Biochemist: The target is dissimilatory sulfite reductase D, and the binder is a nanobody, numbered sequentially along its chain.

Target sequence: MKRIDRHEVIRAIQRHLQLRKEERRLPLIVLKEQLSSVVGYDFDTLRPILLDLYQEGLLISGRTLNSTYFTLPEYV

Starting nanobody: QVQLVESGGSLVQPGGSLRLSCAASGRTDSIYDTGWFRQAPGKEREFVAAIYENLDATNYADSAKGRFTLSRDNTKNTVYLQMNSLKPDDTAVYYCAASIRTFGFLSVRSYDYWGQGTQVTVSS

Predicted starting complex, target first:
């Protein structure tokens, strides 16, 4: 079984956020419903990795009006 | 802005079960994470279990896995800790805690609001 590398997850999110930053598109976040396409895995598969990152302070998550968002500390 | 009240602590025999409740009031829509911690006499307060709303996930300390179960009743703003197969080592004051932060450290220091605690005693 292929294990998902958490650095792969962070890098995918970083690439997406960096592109938004370069395009001057605020806020620098990934919406929950877009996360699967940004990282390349479904949310159920990502959940344990995201939880580990969240608990280590490497992933930030909050609420929008209608959804949940994710971002990284360097983009806050 | 958030108040937490624990209940359900009692004296039980080894092997028994107990359900703890943590009722939240005030600005409960600001809570991201709800956790249970415990403190035995002479020990540091330690993590037991937590619910993470944004991830729809739970996490348990090794000492709780397989014996304790978190659940939530959103209509009552209440989180429950079902404790089964209780042992004398589970004797402690159990505290409910809430975080309004956008990160989920397991540390006591990352929780913003705390209840007063409820005593659980497991003894013959």
């Amino acid at each position: 079984m292929k294990r998902i590398d958490r650095h792969e997850v962070i890098r995918a999110i970083q690439r997406h956020l960096q592109l938004r930053k370069e395009e001057r598109r605020l806020p620098l976040i990934v919406l929950k419903e877009q996360l699967s396409s940004v990282v390349g895995y479904d949310f159920d598969t990502l959940r344990p990795i995201l939880l580990d990152l969240y608990q280590e302070g490497l992933l930030i998550s909050g609420r929008t009006l209608n959804s949940t968002y994710f971002t990284l500390p360097e983009y806050v | 802005q958030v108040q937490l009240v624990e209940s359900g602590g009692s004296l039980v025999q080894p092997g028994g079960s107990l359900r703890l409740s943590c009722a939240a009031s005030g600005r409960t829509d600001s809570i991201y994470d709800t956790g249970w911690f415990r403190q035995a006499p002479g020990k540091e307060r330690e993590f037991v279990a937590a619910i993470y709303e944004n991830l729809d996930a739970t996490n348990y300390a090794d000492s709780a896995k397989g014996r304790f179960t978190l659940s939530r009743d959103n209509t009552k703003n209440t989180v429950y800790l079902q404790m089964n197969s209780l042992k004398p080592d589970d004797t402690a004051v159990y505290y409910c805690a809430a975080s309004i932060r956008t990160f989920g450290f397991l540390s006591v220091r990352s929780y913003d609001y705390w209840g007063q605690g409820t005593q659980v005693t497991v003894s013959s």

Where does it sit?

Structural biologist: Mainly on the target's helix running through Arg47, Leu51 and Tyr54, and the nearby strand carrying Ser61 and Arg63. All structures and binding effects here are computed estimates, untested by experiment. Each variant is compared with the reference, the best design so far.

Biochemist: Binder Leu55 in CDR2 nestles against target Leu50, Leu51, Tyr54 and Phe70, while Gly104 in CDR3 shares a backbone hydrogen bond with Tyr54. Estimate the effect of Leu55 to Ile with Gly104 to Asp.

Structural biologist: It likely impairs binding severely. No reliable complex emerges. Isoleucine's branching may fit poorly, or aspartate may crowd the backbone contact.

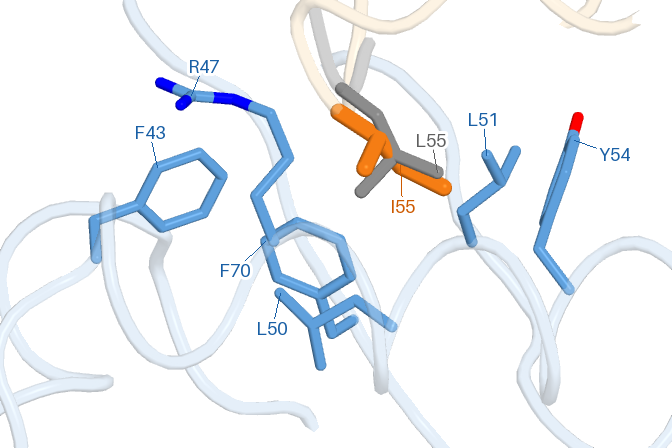
Leu55 to Ile near target Leu50, Leu51, Tyr54 and Phe70, with the old side chain gray, the new orange and the target blue. Each close-up shows one of several predicted models, with close polar atoms joined by dashes; a bond that most other predictions lack is treated as absent in the text.

Biochemist: Binder Tyr32 in CDR1 and Asn54 in CDR2 hydrogen-bond to target Arg63 and Ser61, respectively. With Tyr32 to Phe and Asn54 to Asp, would binding stay the same?

Structural biologist: No, it is predicted to fall sharply. Asp54 gains a salt bridge to Arg63, but hydrogen bonds to the target backbone at Ser61 and Arg63 disappear. Either loss could outweigh the new charge pairing.

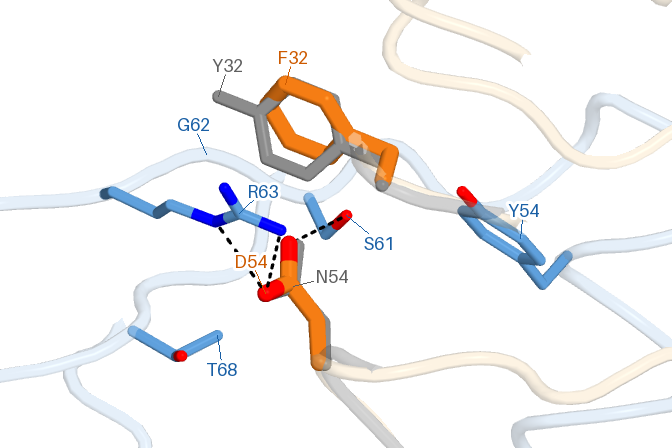
Tyr32 to Phe and Asn54 to Asp beside target Ser61, Gly62, Arg63 and Thr68.

Biochemist: Binder Phe103 in CDR3 only grazes target Tyr54 and Leu59. Verdict on Phe103 to Thr?

Structural biologist: Beneficial in the prediction, so it enters the reference. Thr103 rests on target Gly57, and binder Asn54 and Asp56 gain polar contacts with target Lys32. Shedding a bulky, underused ring may let the loops settle closer.

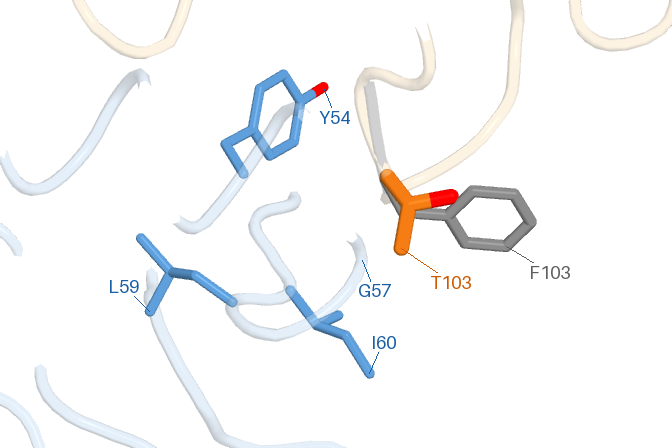
Phe103 to Thr near target Tyr54, Gly57, Leu59 and Ile60.

Biochemist: Binder Asn54 now hydrogen-bonds to target Ser61 and, through backbone, Lys32. Is Asn54 to Leu stronger or weaker?

Structural biologist: Much weaker, by prediction. Leucine lies against target Ser61, Gly62 and Thr68 but makes neither bond. With the aspartate variant also faring poorly, this spot seems to suit a neutral amide, which both donates and accepts hydrogen bonds.

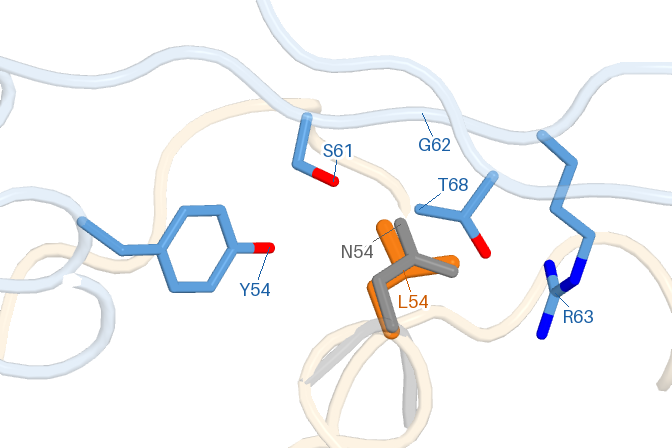
Asn54 to Leu beside target Ser61, Gly62 and Thr68.

Biochemist: Binder Leu55 still fills its hydrophobic patch, and Arg101 in CDR3 just brushes target Tyr54. Is Leu55 to Gly with Arg101 to Leu predicted to be the better binder?

Structural biologist: No, predicted far worse, with no dependable docking. Glycine presumably leaves the patch empty, though the Arg101 mutation could contribute.

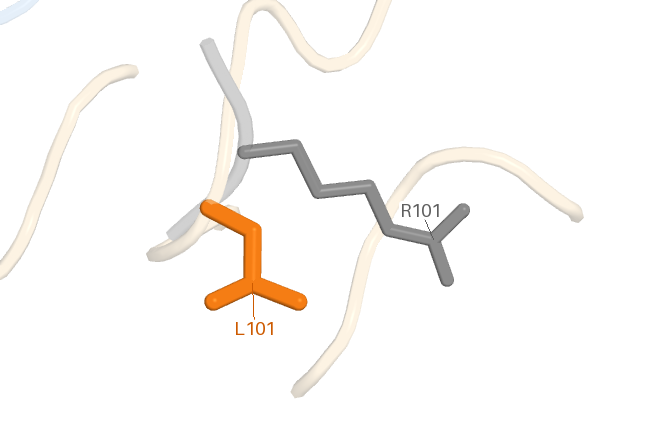
Arg101 to Leu, overlaid on the reference pose, with no target residue near enough to draw.

Biochemist: Binder Asp33 in CDR1 touches and hydrogen-bonds to target Tyr54. Does Asp33 to Pro weaken or strengthen binding?

Structural biologist: It greatly weakens modeled binding. Proline hardly reaches Tyr54, and binder Ile31 and Glu53 lose their hold on target Arg63. Besides removing a hydrogen bond acceptor, it probably distorts the loop.

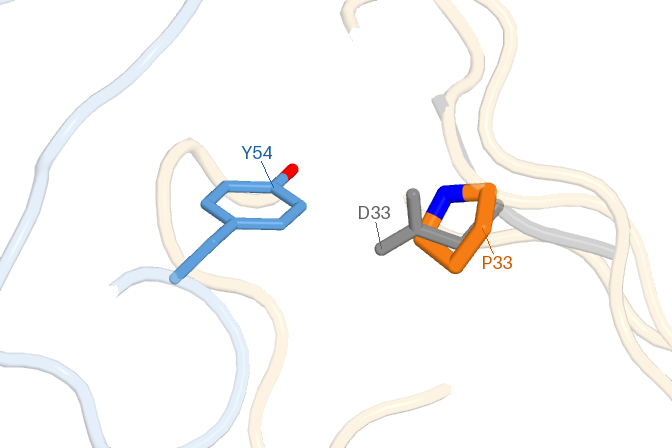
Asp33 to Pro beside target Tyr54.

Biochemist: In CDR2, binder Tyr52 covers target Leu51, Tyr54 and Gln55, hydrogen-bonding to the last, and Ala57 touches target Arg47. Estimate the effect of Tyr52 to Asn with Ala57 to Ile.

Structural biologist: It likely impairs binding badly, and the model finds no convincing placement. Asparagine may cover too little of the helix, or isoleucine may be too bulky.

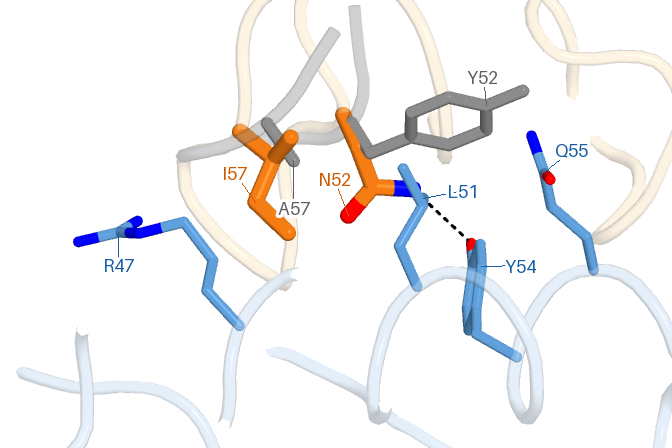
Tyr52 to Asn and Ala57 to Ile near target Arg47, Leu51, Tyr54 and Gln55.

Biochemist: Binder Thr102 in CDR3 sits against target Ser61, their backbones hydrogen-bonded. If Thr102 to Lys were the only difference, would binding stay the same?

Structural biologist: No, it is expected to increase, and this becomes the reference. Lysine keeps the backbone bond, stretches along target Ile60, Ser61 and Gly62, and hydrogen-bonds to Tyr69. Binder Asn54 also gains a bond to target Arg63. Length probably helps, offering carbons for packing and an amine at the tip.

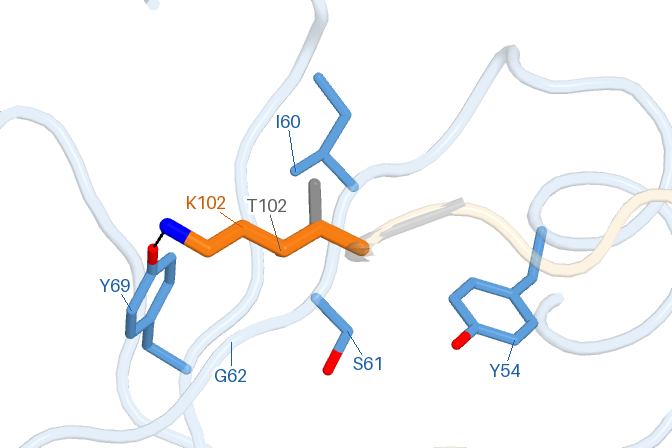
Thr102 to Lys beside target Ile60, Ser61, Gly62 and Tyr69.

Biochemist: Binder Tyr52 still contacts target Leu51, Tyr54 and Gln55, while Thr58 skims Leu51. Verdict on Tyr52 to Arg with Thr58 to Glu?

Structural biologist: Strongly detrimental, as modeled. Arg52 retains packing but loses the Gln55 hydrogen bond, Glu58 finds no stable partner, and CDR1 loses contacts with target Arg63 and Tyr54. Charge may be unwelcome around Leu51, though either mutation could be responsible.

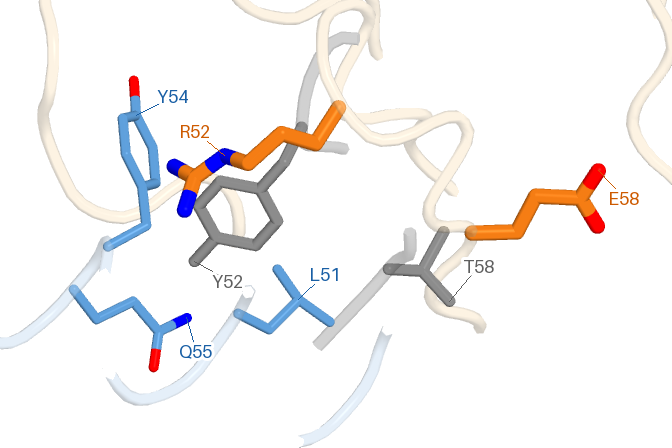
Tyr52 to Arg and Thr58 to Glu near target Leu51, Tyr54 and Gln55.

Biochemist: Binder Gly104 has its backbone bond to target Tyr54. Is Gly104 to Trp stronger or weaker?

Structural biologist: Predicted far weaker. Tryptophan leans on target Tyr54 and Gln55, but the backbone bond goes, as does binder Asn54's bond to target Lys32. A side chain here probably keeps the backbones apart.

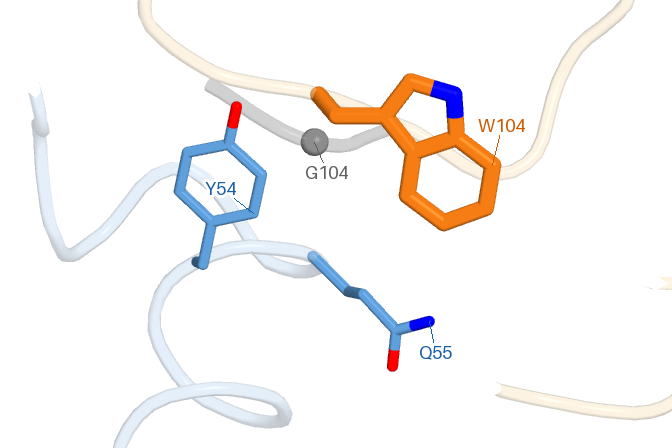
Gly104 to Trp beside target Tyr54 and Gln55.

Biochemist: Binder Asp56 forms a salt bridge with target Lys32 and a backbone bond to Arg47, and Phe105 rests on target Glu56 and Gly57. Is Asp56 to Gly with Phe105 to Met predicted to bind better?

Structural biologist: No, predicted worse. Methionine keeps that packing and adds target Gln55, but Gly56 loses both interactions, and binder Glu53 and Asn54 release target Arg63. That suggests a loosened CDR2, without isolating either mutation.

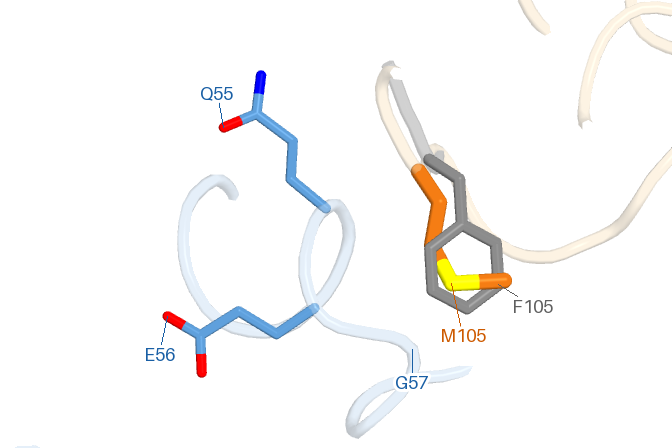
Phe105 to Met near target Gln55, Glu56 and Gly57.

Biochemist: Binder Asp33 still hydrogen-bonds to target Tyr54. Does Asp33 to Met weaken or strengthen binding?

Structural biologist: It weakens predicted binding drastically, leaving no trustworthy complex. Like proline, methionine lacks the carboxylate, so that short polar link probably matters.

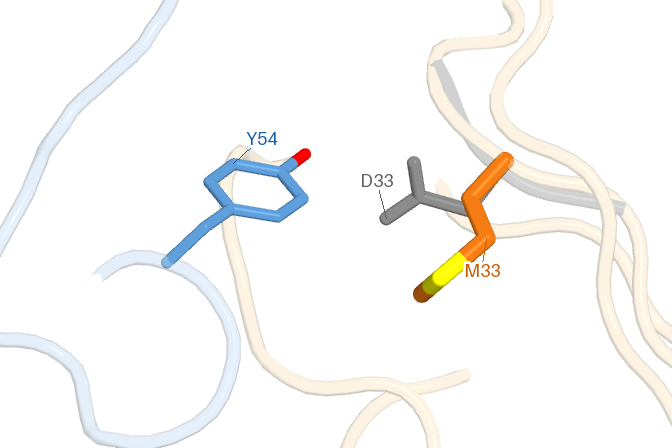
Asp33 to Met, overlaid on the reference pose beside target Tyr54.

Biochemist: Binder Tyr52 lies on target Leu51 and Tyr54 and hydrogen-bonds to Gln55, while Glu53 forms a salt bridge with target Arg63. Estimate the effect of Tyr52 to Phe with Glu53 to Asp.

Structural biologist: It likely improves binding, and both mutations join the reference. Phe52 covers all three helix residues, and Asp53 keeps the bridge. Binder Asn59 now hydrogen-bonds to Gln55, and Ala57 reaches Leu51. The ring seems to matter more than its hydroxyl, but the gain belongs to the pair.

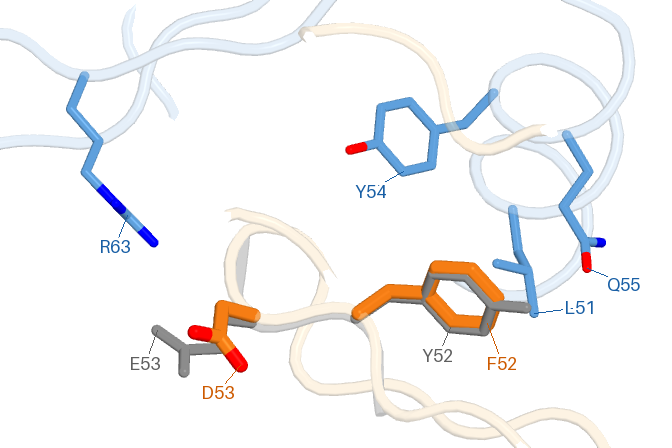
Tyr52 to Phe and Glu53 to Asp near target Leu51, Tyr54, Gln55 and Arg63.

Biochemist: Binder Gly104 retains its backbone bond to target Tyr54. With Gly104 to Pro alone, would binding hold?

Structural biologist: No, a steep drop is predicted. Proline makes no lasting contact, and binder Lys102 loses its backbone bond to target Ser61, among other losses. Proline has no backbone NH, and every replacement tried here sacrifices glycine's compactness and flexibility, the probable common cause.

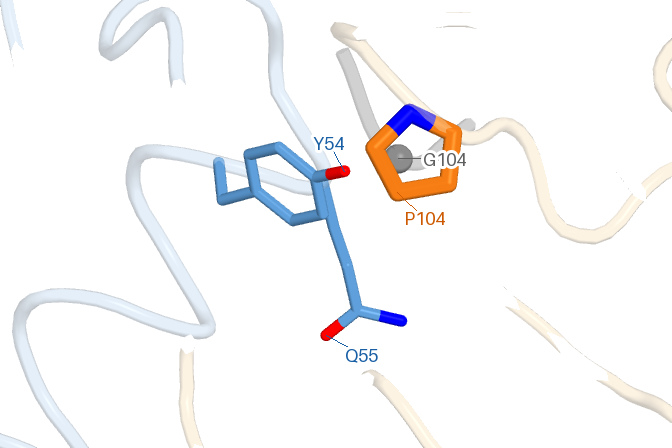
Gly104 to Pro near target Tyr54 and Gln55.

Biochemist: Binder Leu106 in CDR3 touches target Gln55. Verdict on Leu106 to Ile?

Structural biologist: Neutral in the model, so leucine stays. Isoleucine makes the same contact, which apparently tolerates either shape.

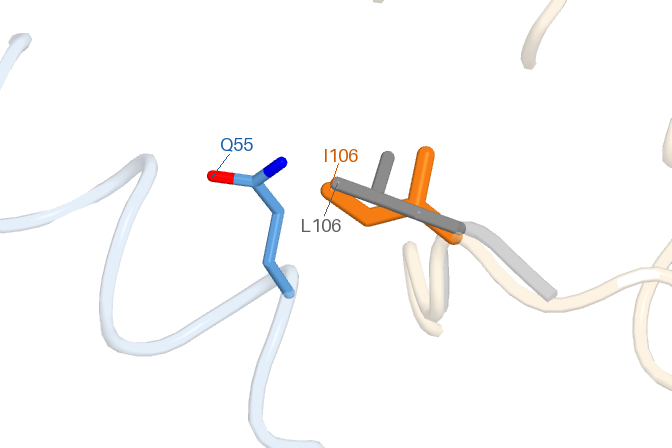
Leu106 to Ile beside target Gln55.

Biochemist: Binder Ser30 in CDR1 scarcely meets target Arg63. Is Ser30 to Arg stronger or weaker?

Structural biologist: Neither; predicted about equal, and serine stays. Arginine is just as marginal a contact, probably keeping its charge clear of Arg63.

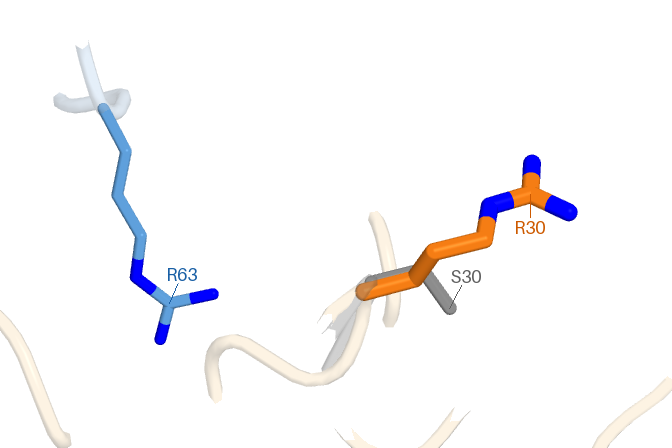
Ser30 to Arg near target Arg63.

Biochemist: Binder Lys102 runs along target Ile60 and Ser61 and hydrogen-bonds to Tyr69. Is Lys102 to Asn predicted to bind better?

Structural biologist: No, predicted much worse. Asparagine hydrogen-bonds to target Tyr54 and Ser61 but gives up Ile60 and Tyr69, while binder Asp33 and Phe52 lose their packing on Tyr54. It seems both too short and disruptive to its neighbors.

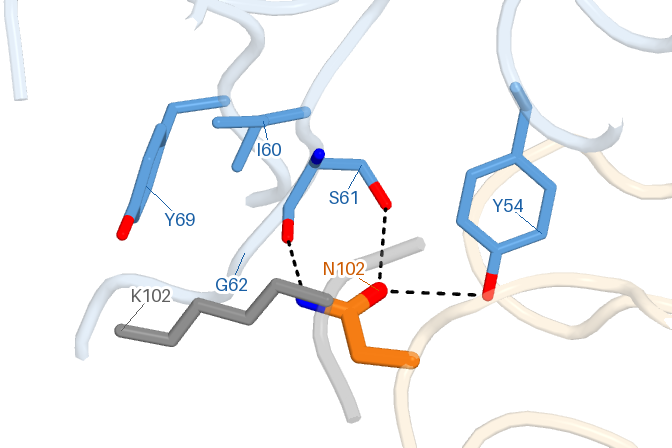
Lys102 to Asn among target Tyr54, Ile60, Ser61 and Tyr69.

Biochemist: Binder Arg101 has only glancing contact with target Tyr54. Does Arg101 to Lys weaken or strengthen binding?

Structural biologist: Neither; predicted binding is steady, so arginine remains. Binder Lys102 adds contact with target Gly62, but Lys101 stays peripheral with the same charge, which likely explains the tie.

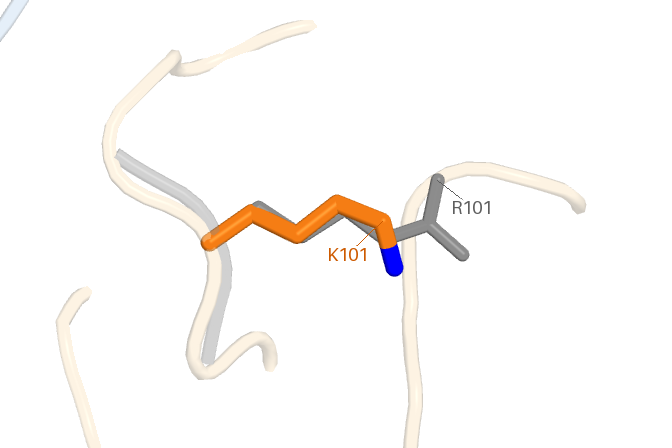
Arg101 to Lys, with no target residue near enough to draw.

Biochemist: Binder Asp33 hydrogen-bonds to target Tyr54, and Phe52 covers target Leu51, Tyr54 and Gln55. Estimate the effect of Asp33 to Tyr with Phe52 to Leu.

Structural biologist: It likely impairs binding heavily, with no credible pose. Losing the carboxylate could suffice, given the other Asp33 mutations, so leucine's share is unknown.

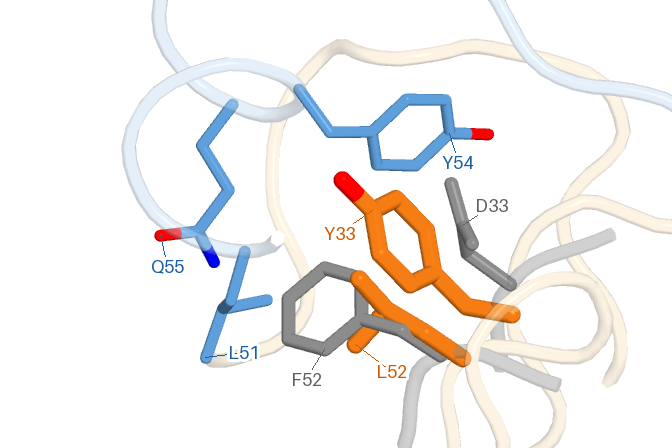
Asp33 to Tyr and Phe52 to Leu near target Leu51, Tyr54 and Gln55.

Biochemist: Which design is best overall?

Structural biologist: The one carrying Tyr52 to Phe, Glu53 to Asp, Thr102 to Lys and Phe103 to Thr. It is predicted to bind far better than the start, with a confidently modeled interface.

Final nanobody: QVQLVESGGSLVQPGGSLRLSCAASGRTDSIYDTGWFRQAPGKEREFVAAIFDNLDATNYADSAKGRFTLSRDNTKNTVYLQMNSLKPDDTAVYYCAASIRKTGFLSVRSYDYWGQGTQVTVSS

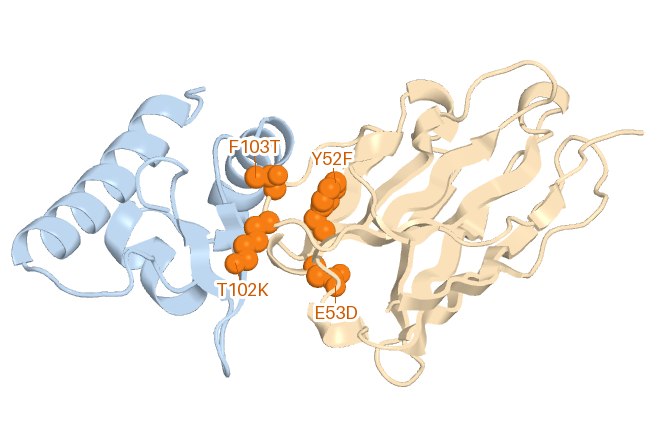
The final complex, with the target pale blue, the binder pale orange and side chains differing from the start as orange spheres.

Biochemist: So what does this target want?

Structural biologist: The predictions favor surrounding target Tyr54 with the binder's Asp33 carboxylate, Gly104 backbone, an aromatic ring at 52 and Leu55, which also covers target Leu50, Leu51 and Phe70. Along the strand, they favor the binder's Asn54 amide at target Ser61, an acid at 53 facing target Arg63, and a long lysine at 102 reaching target Tyr69. Threonine is preferred to phenylalanine at binder position 103, while 30, 101 and 106 tolerate the substitutions tried.

They disfavor replacing binder Asp33 or Gly104, making Asn54 hydrophobic, or shortening Lys102 to asparagine. Changing Leu55 or removing the ring at 52 also looks risky, though that evidence comes only from paired mutations.